Side-chain swaps in a minibinder against asparagine synthetase B

The target was asparagine synthetase B from Flammeovirgaceae, possibly a single domain of it.

Target sequence: MKNMMIKYIHSLILLISFFCLQLNAQELEHKPRKSETGLATYTMGDGTYVKVTYGRPKMKSDFDTKFGVSVPWRKLWRFGDDDATEITVTEKVTLAGQPLEAGTYSLYAIPDTAEWTLIVNKAVGQWGTFKYDQSKDVFRVKLPSLNSFKIFKKFSIFLQEDPEGCNLVAIWQRVSIVAPIRKEEESE

Starting minibinder: MDDALYESLLRFYEYVMRQGEEYEKSKKKNKKKDDDDDDDDEEYEELMAQLDVALAIERLIEEYEREQ

A model of the two together, with the target as the first chain:
Amino acid sequence: MKNMMIKYIHSLILLISFFCLQLNAQELEHKPRKSETGLATYTMGDGTYVKVTYGRPKMKSDFDTKFGVSVPWRKLWRFGDDDATEITVTEKVTLAGQPLEAGTYSLYAIPDTAEWTLIVNKAVGQWGTFKYDQSKDVFRVKLPSLNSFKIFKKFSIFLQEDPEGCNLVAIWQRVSIVAPIRKEEESE
Amino acid sequence: MDDALYESLLRFYEYVMRQGEEYEKSKKKNKKKDDDDDDDDEEYEELMAQLDVALAIERLIEEYEREQ
């Protein structure tokens, strides 16, 4: 009888250890250090081209909260993963009402529950926010934070059609923002 | 939210709602050819994301208009 009880306890310990190892293996199961790369493009009727390149971080499950946890509220964020998000425009446009000359720029954001700050910066080829230089900001613009009904596990940027340009839509988890991109009217 | 952003969001909403209606018409018209392949999943998911954003915009627009 002592041997049966010892064997039972030993089996229980092995089962608990197995569950702990599975949980640790699942927690330690590596996630790609580099997220999937996203690309959004749009060509306007006059030939003006917009391109956005970004990293696409992904929630592990519906319970993997990112905003307010791994992406803190009110703190600078690379607006994606890995390399900071970059936008290219081939002609002068407005982005959320702000003038933007032709060129390539980094996009950063400061997420908040009611509104986000979208930041356009002249420095490109940046990894994360490590070397962010605010003196190179072109402008900052505040945008309403939109609450989605569904959970979108993978961070996504779309360039959605508009008669006068396009709209940059960013969505992740239950949060989205919309930044209109409009053709600049020629003076004269 | 200023008036220019409001106008842009309203236009986004109207466009996306129209695209959703056209998608539904297209699926019904092609019901006989409705192959269950995964090529349409990405189009469907993008449309669903845009519709979800449009519904969030609708709430914001209603609040903005009430405050006017």
């Amino acid at each position: 009888m002592k041997n049966m009880m010892i064997k039972y306890i030993h089996s229980l310990i092995l089962l608990i250890s197995f569950f702990c190892l599975q949980l640790n293996a699942q927690e330690l199961e590596h996630k790609p250090r580099k997220s999937e790369t996203g690309l959004a493009t749009y060509t306007m009727g006059d030939g003006t081209y917009v391109k956005v390149t970004y990293g696409r971080p992904k929630m592990k499950s519906d319970f993997d909260t990112k905003f307010g946890v791994s992406v803190p509220w009110r703190k600078l964020w690379r607006f994606g993963d890995d390399d900071a998000t970059e936008i290219t425009v081939t002609e002068k446009v407005t982005l959320a009402g702000q003038p933007l000359e032709a060129g390539t720029y980094s996009l950063y954001a400061i997420p908040d529950t009611a509104e986000w700050t979208l930041i356009v910066n002249k420095a490109v080829g940046q990894w994360g926010t490590f070397k962010y230089d605010q003196s190179k900001d072109v402008f900052r613009v505040k945008l309403p934070s939109l609450n989605s009904f569904k959970i979108f596990k993978k961070f996504s940027i779309f360039l959605q059609e508009d008669p006068e340009g396009c709209n940059l839509v960013a969505i992740w988890q239950r949060v989205s923002i919309v930044a209109p991109i409009r053709k600049e009217e020629e003076s004269e | 939210m200023d008036d220019a952003l409001y106008e842009s969001l309203l236009r986004f909403y109207e466009y996306v709602m129209r695209q959703g209606e056209e998608y539904e018409k297209s699926k019904k018209k092609n019901k006989k050819k409705d192959d269950d392949d995964d090529d349409d999943d990405e189009e469907y998911e993008e449309l669903m994301a845009q519709l979800d954003v449009a519904l969030a915009i609708e709430r914001l627009i209603e609040e903005y208009e009430r405050e006017q």

All structures were modelled, and whether a swap strengthened, weakened or maintained binding was decided by computation, not measurement.

The first variant changed the binder's D to E at position 38 and D to R at position 41. The pair was computed to be neutral. Both sites lay in the binder's second helix and made no steady contact with the target before or after, which probably explains why even a charge reversal mattered little. The starting design remained the baseline.

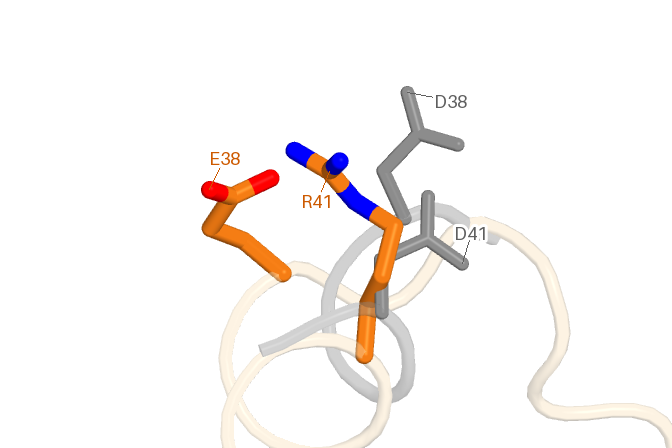
The D to E swap at position 38 and D to R at 41, with no target residue near enough to draw; close-ups show old side chains in gray, new ones in orange and target residues in blue. Throughout, dashed lines are the polar contacts of just the one model drawn; some don't hold up in repeat predictions, and the text doesn't count them.

In the binder's first helix, R was swapped to W at position 11 and F to Q at position 12. This was computed to be strongly unfavorable, and both swaps were dropped. Binder R11 had formed salt bridges with target D162 and E164, while binder F12 had rested against target Q160, N167 and V169. The variant could not be placed reliably on the target. Tryptophan cannot pair with acidic groups as arginine does, and glutamine lacks a broad nonpolar face, so either loss may have been responsible.

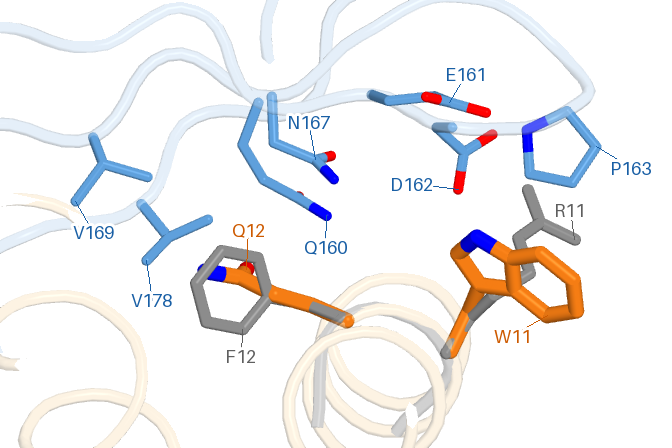
R to W at position 11 and F to Q at 12, laid onto the earlier pose near target Q160, D162, P163, N167 and V169.

The next variant combined Y to L at position 15 with A to V at position 49. Its computed effect was negligible, and the baseline stood. Binder Y15, in the first helix, had hydrogen-bonded to target E161, whereas leucine only grazed that loop and strand junction. In the second helix, valine met the same target residues as alanine had: F152, F158 and I171. The hydrogen bond appeared dispensable, and the nonpolar patch seemed to accept a slightly larger group.

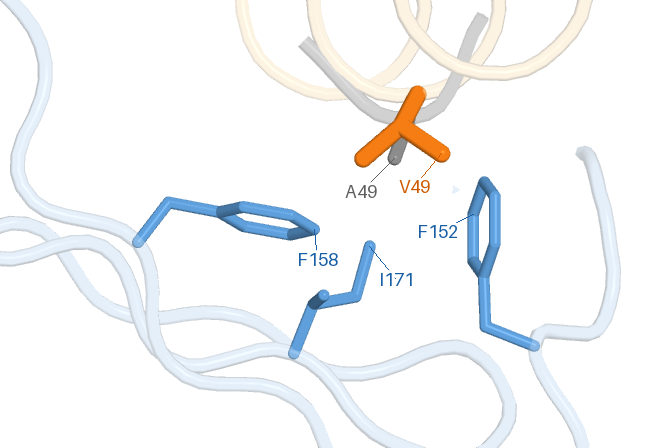
A to V at position 49, beside target F152, F158 and I171.

Swapping A to L at position 49 and Q to F at position 50 was also computed to be neutral, and neither was kept. Binder L49 retained the partners of the alanine. Binder Q50 had only brushed target F158 and Q160, while phenylalanine lay against both and reached V169. Elsewhere, binder L5 picked up target L143 and binder R11 lost target P163. The fuller packing brought no net predicted gain.

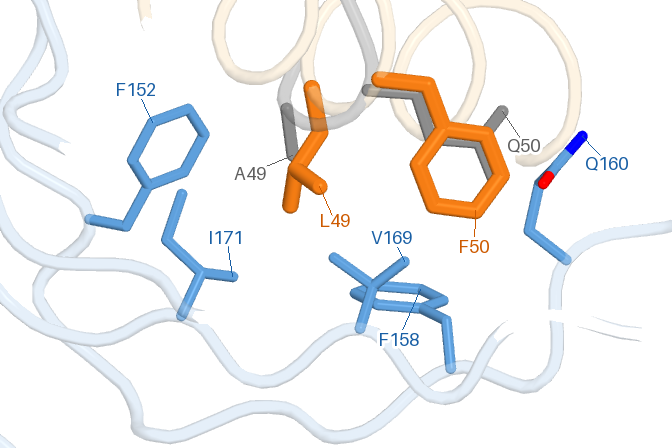
A to L at position 49 and Q to F at 50, with target F152, F158, Q160, V169 and I171.

Two tyrosines were then introduced into the second helix, Q to Y at position 50 and D to Y at position 52. Together they were computed to be favorable, and this variant became the baseline. The binder shifted on the target, and its Y50 covered target F158, Q160 and V169. Binder D52 had hydrogen-bonded to target S148 and the backbone of F149 and K150. Tyrosine gave up those bonds but still lay against these residues and target F152. Aromatic rings may suit these phenylalanine-rich surfaces, although F50 had made the same contacts as Y50 in a neutral variant, and neither tyrosine can be credited alone.

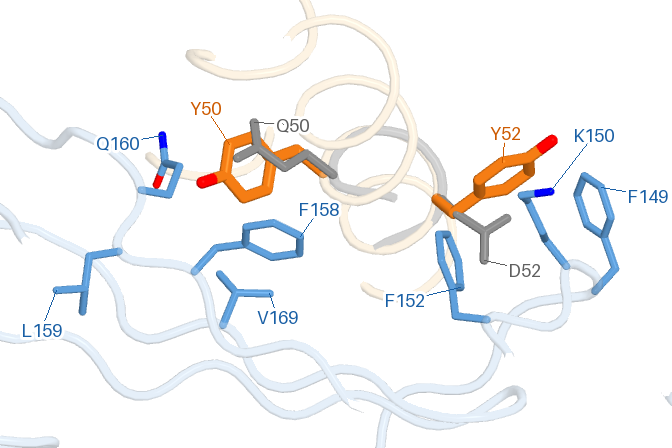
Q to Y at position 50 and D to Y at 52, among target F149, K150, F152, F158, Q160 and V169.

With Y to S at position 15 and K to G at position 33, computed binding was essentially unchanged, so the baseline was retained. Binder Y15 had leaned on target E161. Serine instead hydrogen-bonded to target Q160 and the backbone of E161, and binder Q19 also engaged both residues. These polar contacts may have offset the missing ring. Position 33, in the binder's loop, stayed clear of the target.

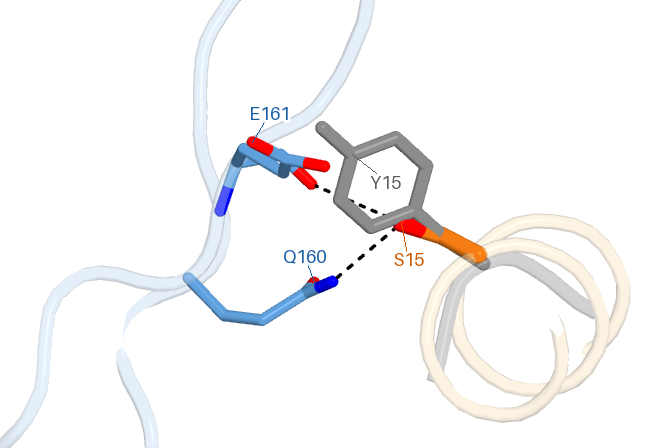
Y to S at position 15 near target Q160 and E161, with the old binder laid onto the new pose.

Another variant carried V to N at position 53 and A to L at position 56, both in the second helix. The computation found it strongly unfavorable, and it was discarded. Binder V53 had sat in light contact with target L146, V169, I171, S176 and V178, and binder A56 had lain against L146. No dependable binding pose emerged. Asparagine may have placed an unpaired amide in a mostly nonpolar hollow, or leucine may have been too bulky where alanine fitted.

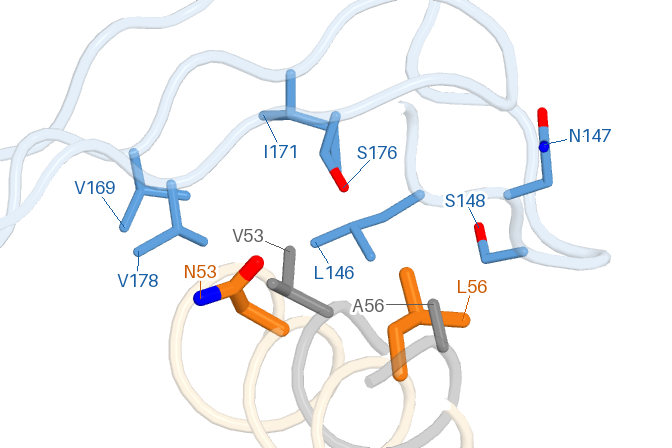
V to N at position 53 and A to L at 56, laid onto the earlier pose near target L146, V169, I171 and V178.

Changing Y back to Q at position 50, along with V to D at position 53, was computed to be very unfavorable. The binding arrangement again became uncertain, and the baseline stayed. The variant lacked the ring that had covered target F158, Q160 and V169, and brought a charge to the nonpolar surface around target V169, I171 and V178. Since the starting design had tolerated Q50, the cost of burying aspartate was the likelier cause, though it was not tested alone.

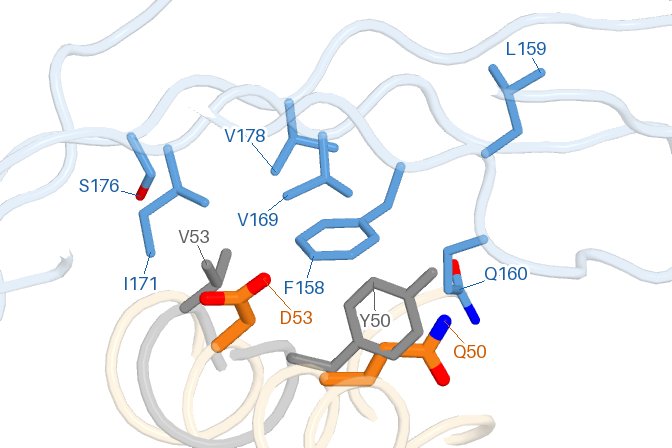
Y to Q at position 50 and V to D at 53, laid onto the earlier pose near target F158, Q160, V169, I171 and V178.

Next came Q to L at position 19 and Y to R at position 52. The computed outcome was a tie, and neither swap was adopted. Binder Q19, in the first helix, had just reached target Q160, and leucine made no lasting contact. In a shifted pose, binder R52 lay along target K150, F152 and I171 and hydrogen-bonded to the backbone of I151. Binder Y15 gained target Q160, while binder F12 lost target N167. Arginine's long chain and polar tip could apparently stand in for tyrosine, suggesting that a ring was not essential here.

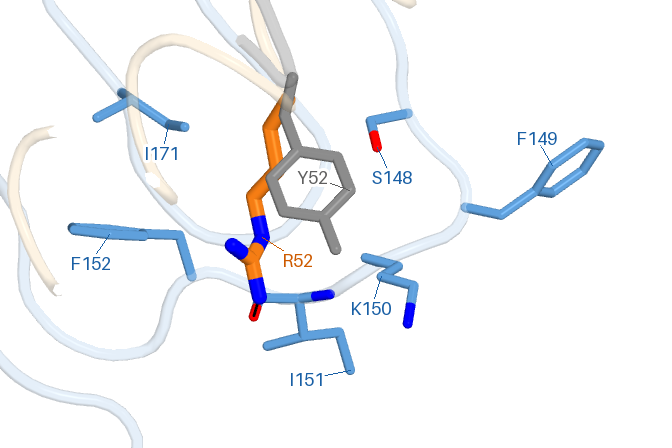
Y to R at position 52, beside target K150, I151, F152 and I171.

A variant with A to I at position 49 and A to L at position 56 was computed to be strongly unfavorable and was set aside. The binder's two alanines had faced target F152 and F158, and target L146, respectively. With both enlarged, the model found no convincing placement. Valine and leucine had been tolerated at 49 in the starting design, and L56 had now appeared in two heavy losses, so crowding at 56 was the stronger suspect.

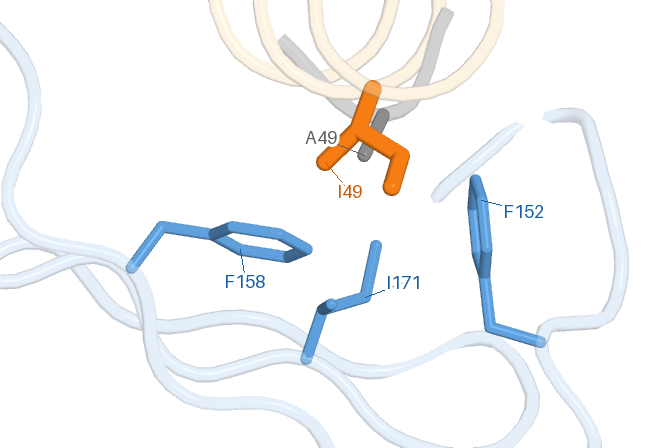
A to I at position 49, with target F152, F158 and I171.

The first helix then received L to Q at position 9 and R to K at position 11. A large unfavorable effect was computed, leaving the baseline in place. Binder L9 had packed against target V178, whereas glutamine hydrogen-bonded to its backbone. Lysine kept the salt bridge to target E164 but lost the one to D162. Binder L5 also lost target P180, and binder S8 its hydrogen bond to target R182. New contacts from binder F12 to target V178 and binder Q19 to target Q160 evidently did not compensate. Both nonpolar packing and arginine's ability to span two acids may have held this helix in position.

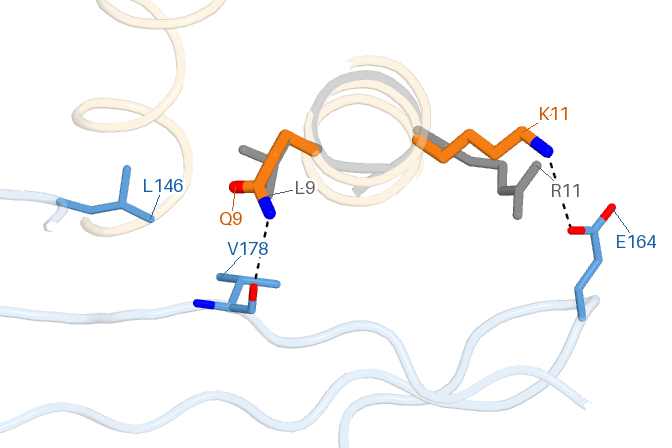
L to Q at position 9 and R to K at 11 near target L146, E164 and V178, with the old binder laid onto the new pose.

Pairing M to L at position 17 with D to R at position 41 made no appreciable computed difference, and the pair was not kept. Neither residue at 17, in the first helix, held a steady contact. Binder R41 reached target Q26 and hydrogen-bonded to its backbone, but this probably peripheral contact brought no evident benefit.

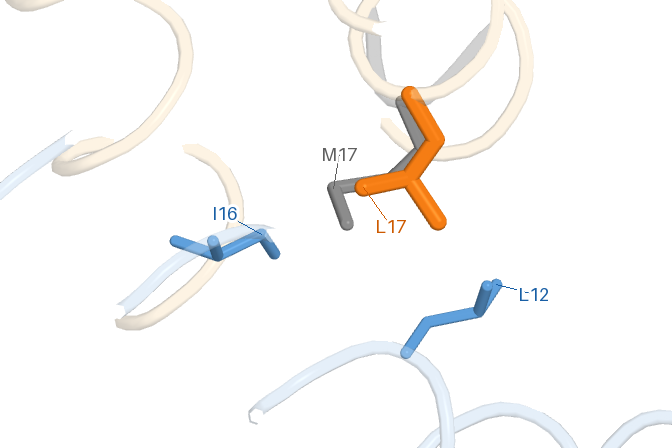
M to L at position 17 near target L12 and I16, with the old binder laid onto the new pose.

The swaps D to P at position 34 and D to E at position 38 were computed to be neutral as well. These sites, in the binder's loop and second helix, remained away from the target, consistent with the lack of effect. The baseline did not change.

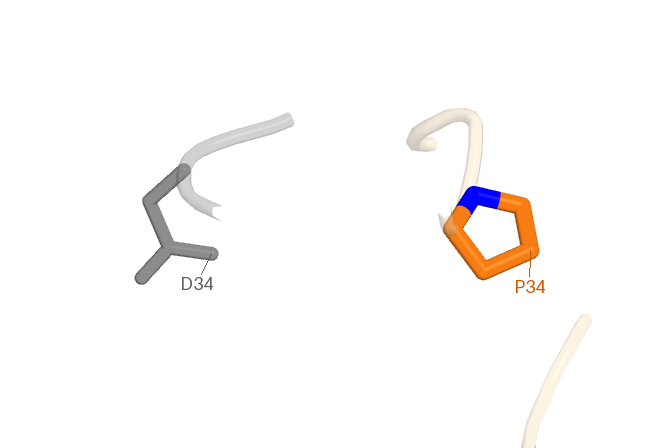
D to P at position 34, with the old binder laid onto the new pose and no target residue near enough to draw.

A further variant had F to L at position 12 and A to N at position 56. It was computed to be highly unfavorable and was not carried forward. Binder F12 had covered target Q160, N167 and V169, and binder A56 had met target L146, but the variant had no trustworthy pose. Leucine may have left the first site underfilled, while asparagine added both bulk and polarity beside a target leucine. Their contributions could not be separated.

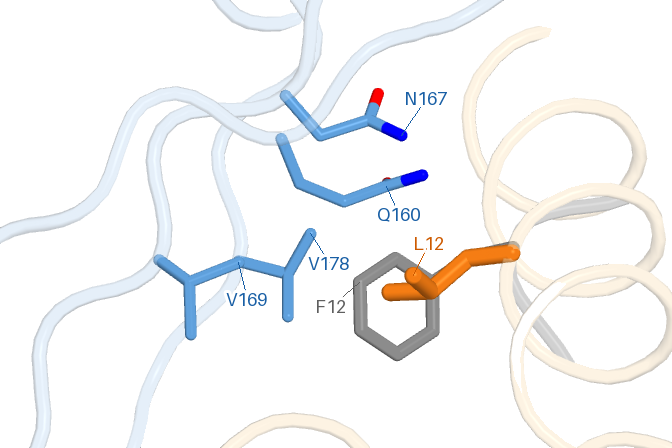
F to L at position 12, with target Q160, N167, V169 and V178.

M to L at position 17 was tried again, now with E to R at position 46. This combination was computed to be favorable and became the new baseline. The pose shifted, and binder L17 nestled against Y8, S11 and L12 of the target's N-terminal helix, where methionine had made no steady contact. Binder Y13 also met target Y8 and L12, binder Y15 gained target Q160, and binder F12 lost target N167. Position 46, in the second helix, lay on target F158 with either side chain. The added nonpolar contact may have helped, but L17 had been neutral alongside R41. The gain may therefore have depended on R46, whose own contacts did not explain it.

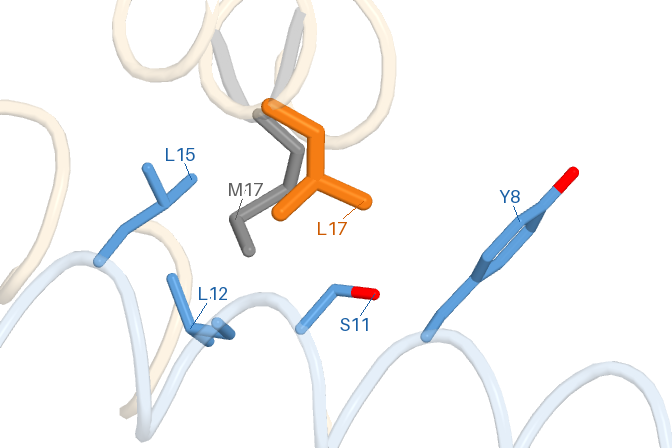
M to L at position 17 near target Y8, S11, L12 and L15, with the old binder laid onto the new pose.

Swapping K to G at position 33 and M to L at position 48 left computed binding about level, so the baseline was kept. The loop position again made no steady contact. Binder M48, in the second helix, had touched target F19, C20 and F152, and leucine kept the two phenylalanines. Either nonpolar side chain seemed adequate.

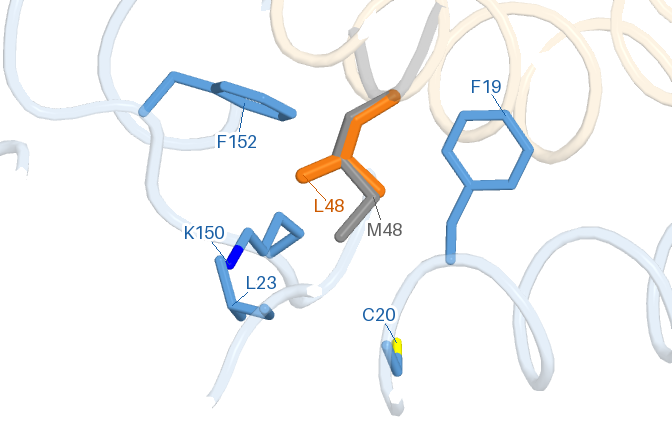
M to L at position 48, among target F19, C20, L23, K150 and F152.

The best design overall carried four swaps: M to L at position 17, E to R at 46, Q to Y at 50 and D to Y at 52. It was computed to be far more favorable than the start, with a confidently modelled interface.

Final minibinder: MDDALYESLLRFYEYVLRQGEEYEKSKKKNKKKDDDDDDDDEEYERLMAYLYVALAIERLIEEYEREQ

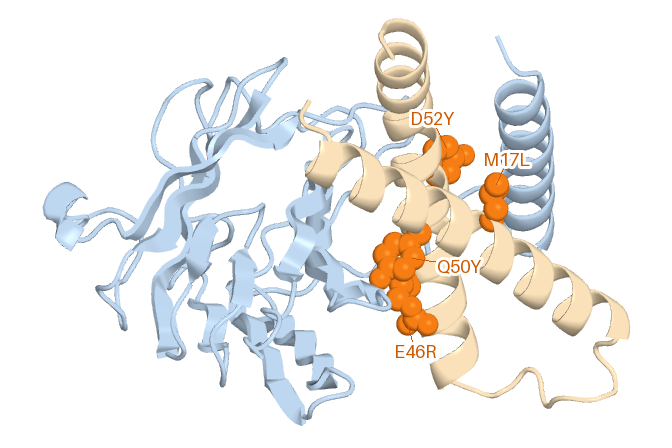
The whole final complex, with the target in pale blue, the binder in pale orange and side chains that differ from the start as orange spheres.

For this target, the predictions favor a first helix that keeps nonpolar L9 on target V178, arginine at 11 between target D162 and E164, and aromatic F12 on target Q160 and V169. In the second helix, they favor a nonpolar residue at 49 facing target F152, F158 and I171, tyrosine at 50 over target F158, and a large side chain at 52, tyrosine or arginine, along target K150 and F152. Valine at 53 and alanine at 56, near target L146, appear worth preserving. L17 with R46 was favored as a pair, in a model where binder Y13, L17, M48, L51 and L55 met the target's hydrophobic N-terminal helix.

The predictions argue against polar or charged residues at 53, larger residues at 56, and replacing L9, R11 or F12, though each warning rests on paired swaps. Binder positions 15, 19, 33, 34, 38 and 41 tolerated the swaps tried, with no clear predicted gain.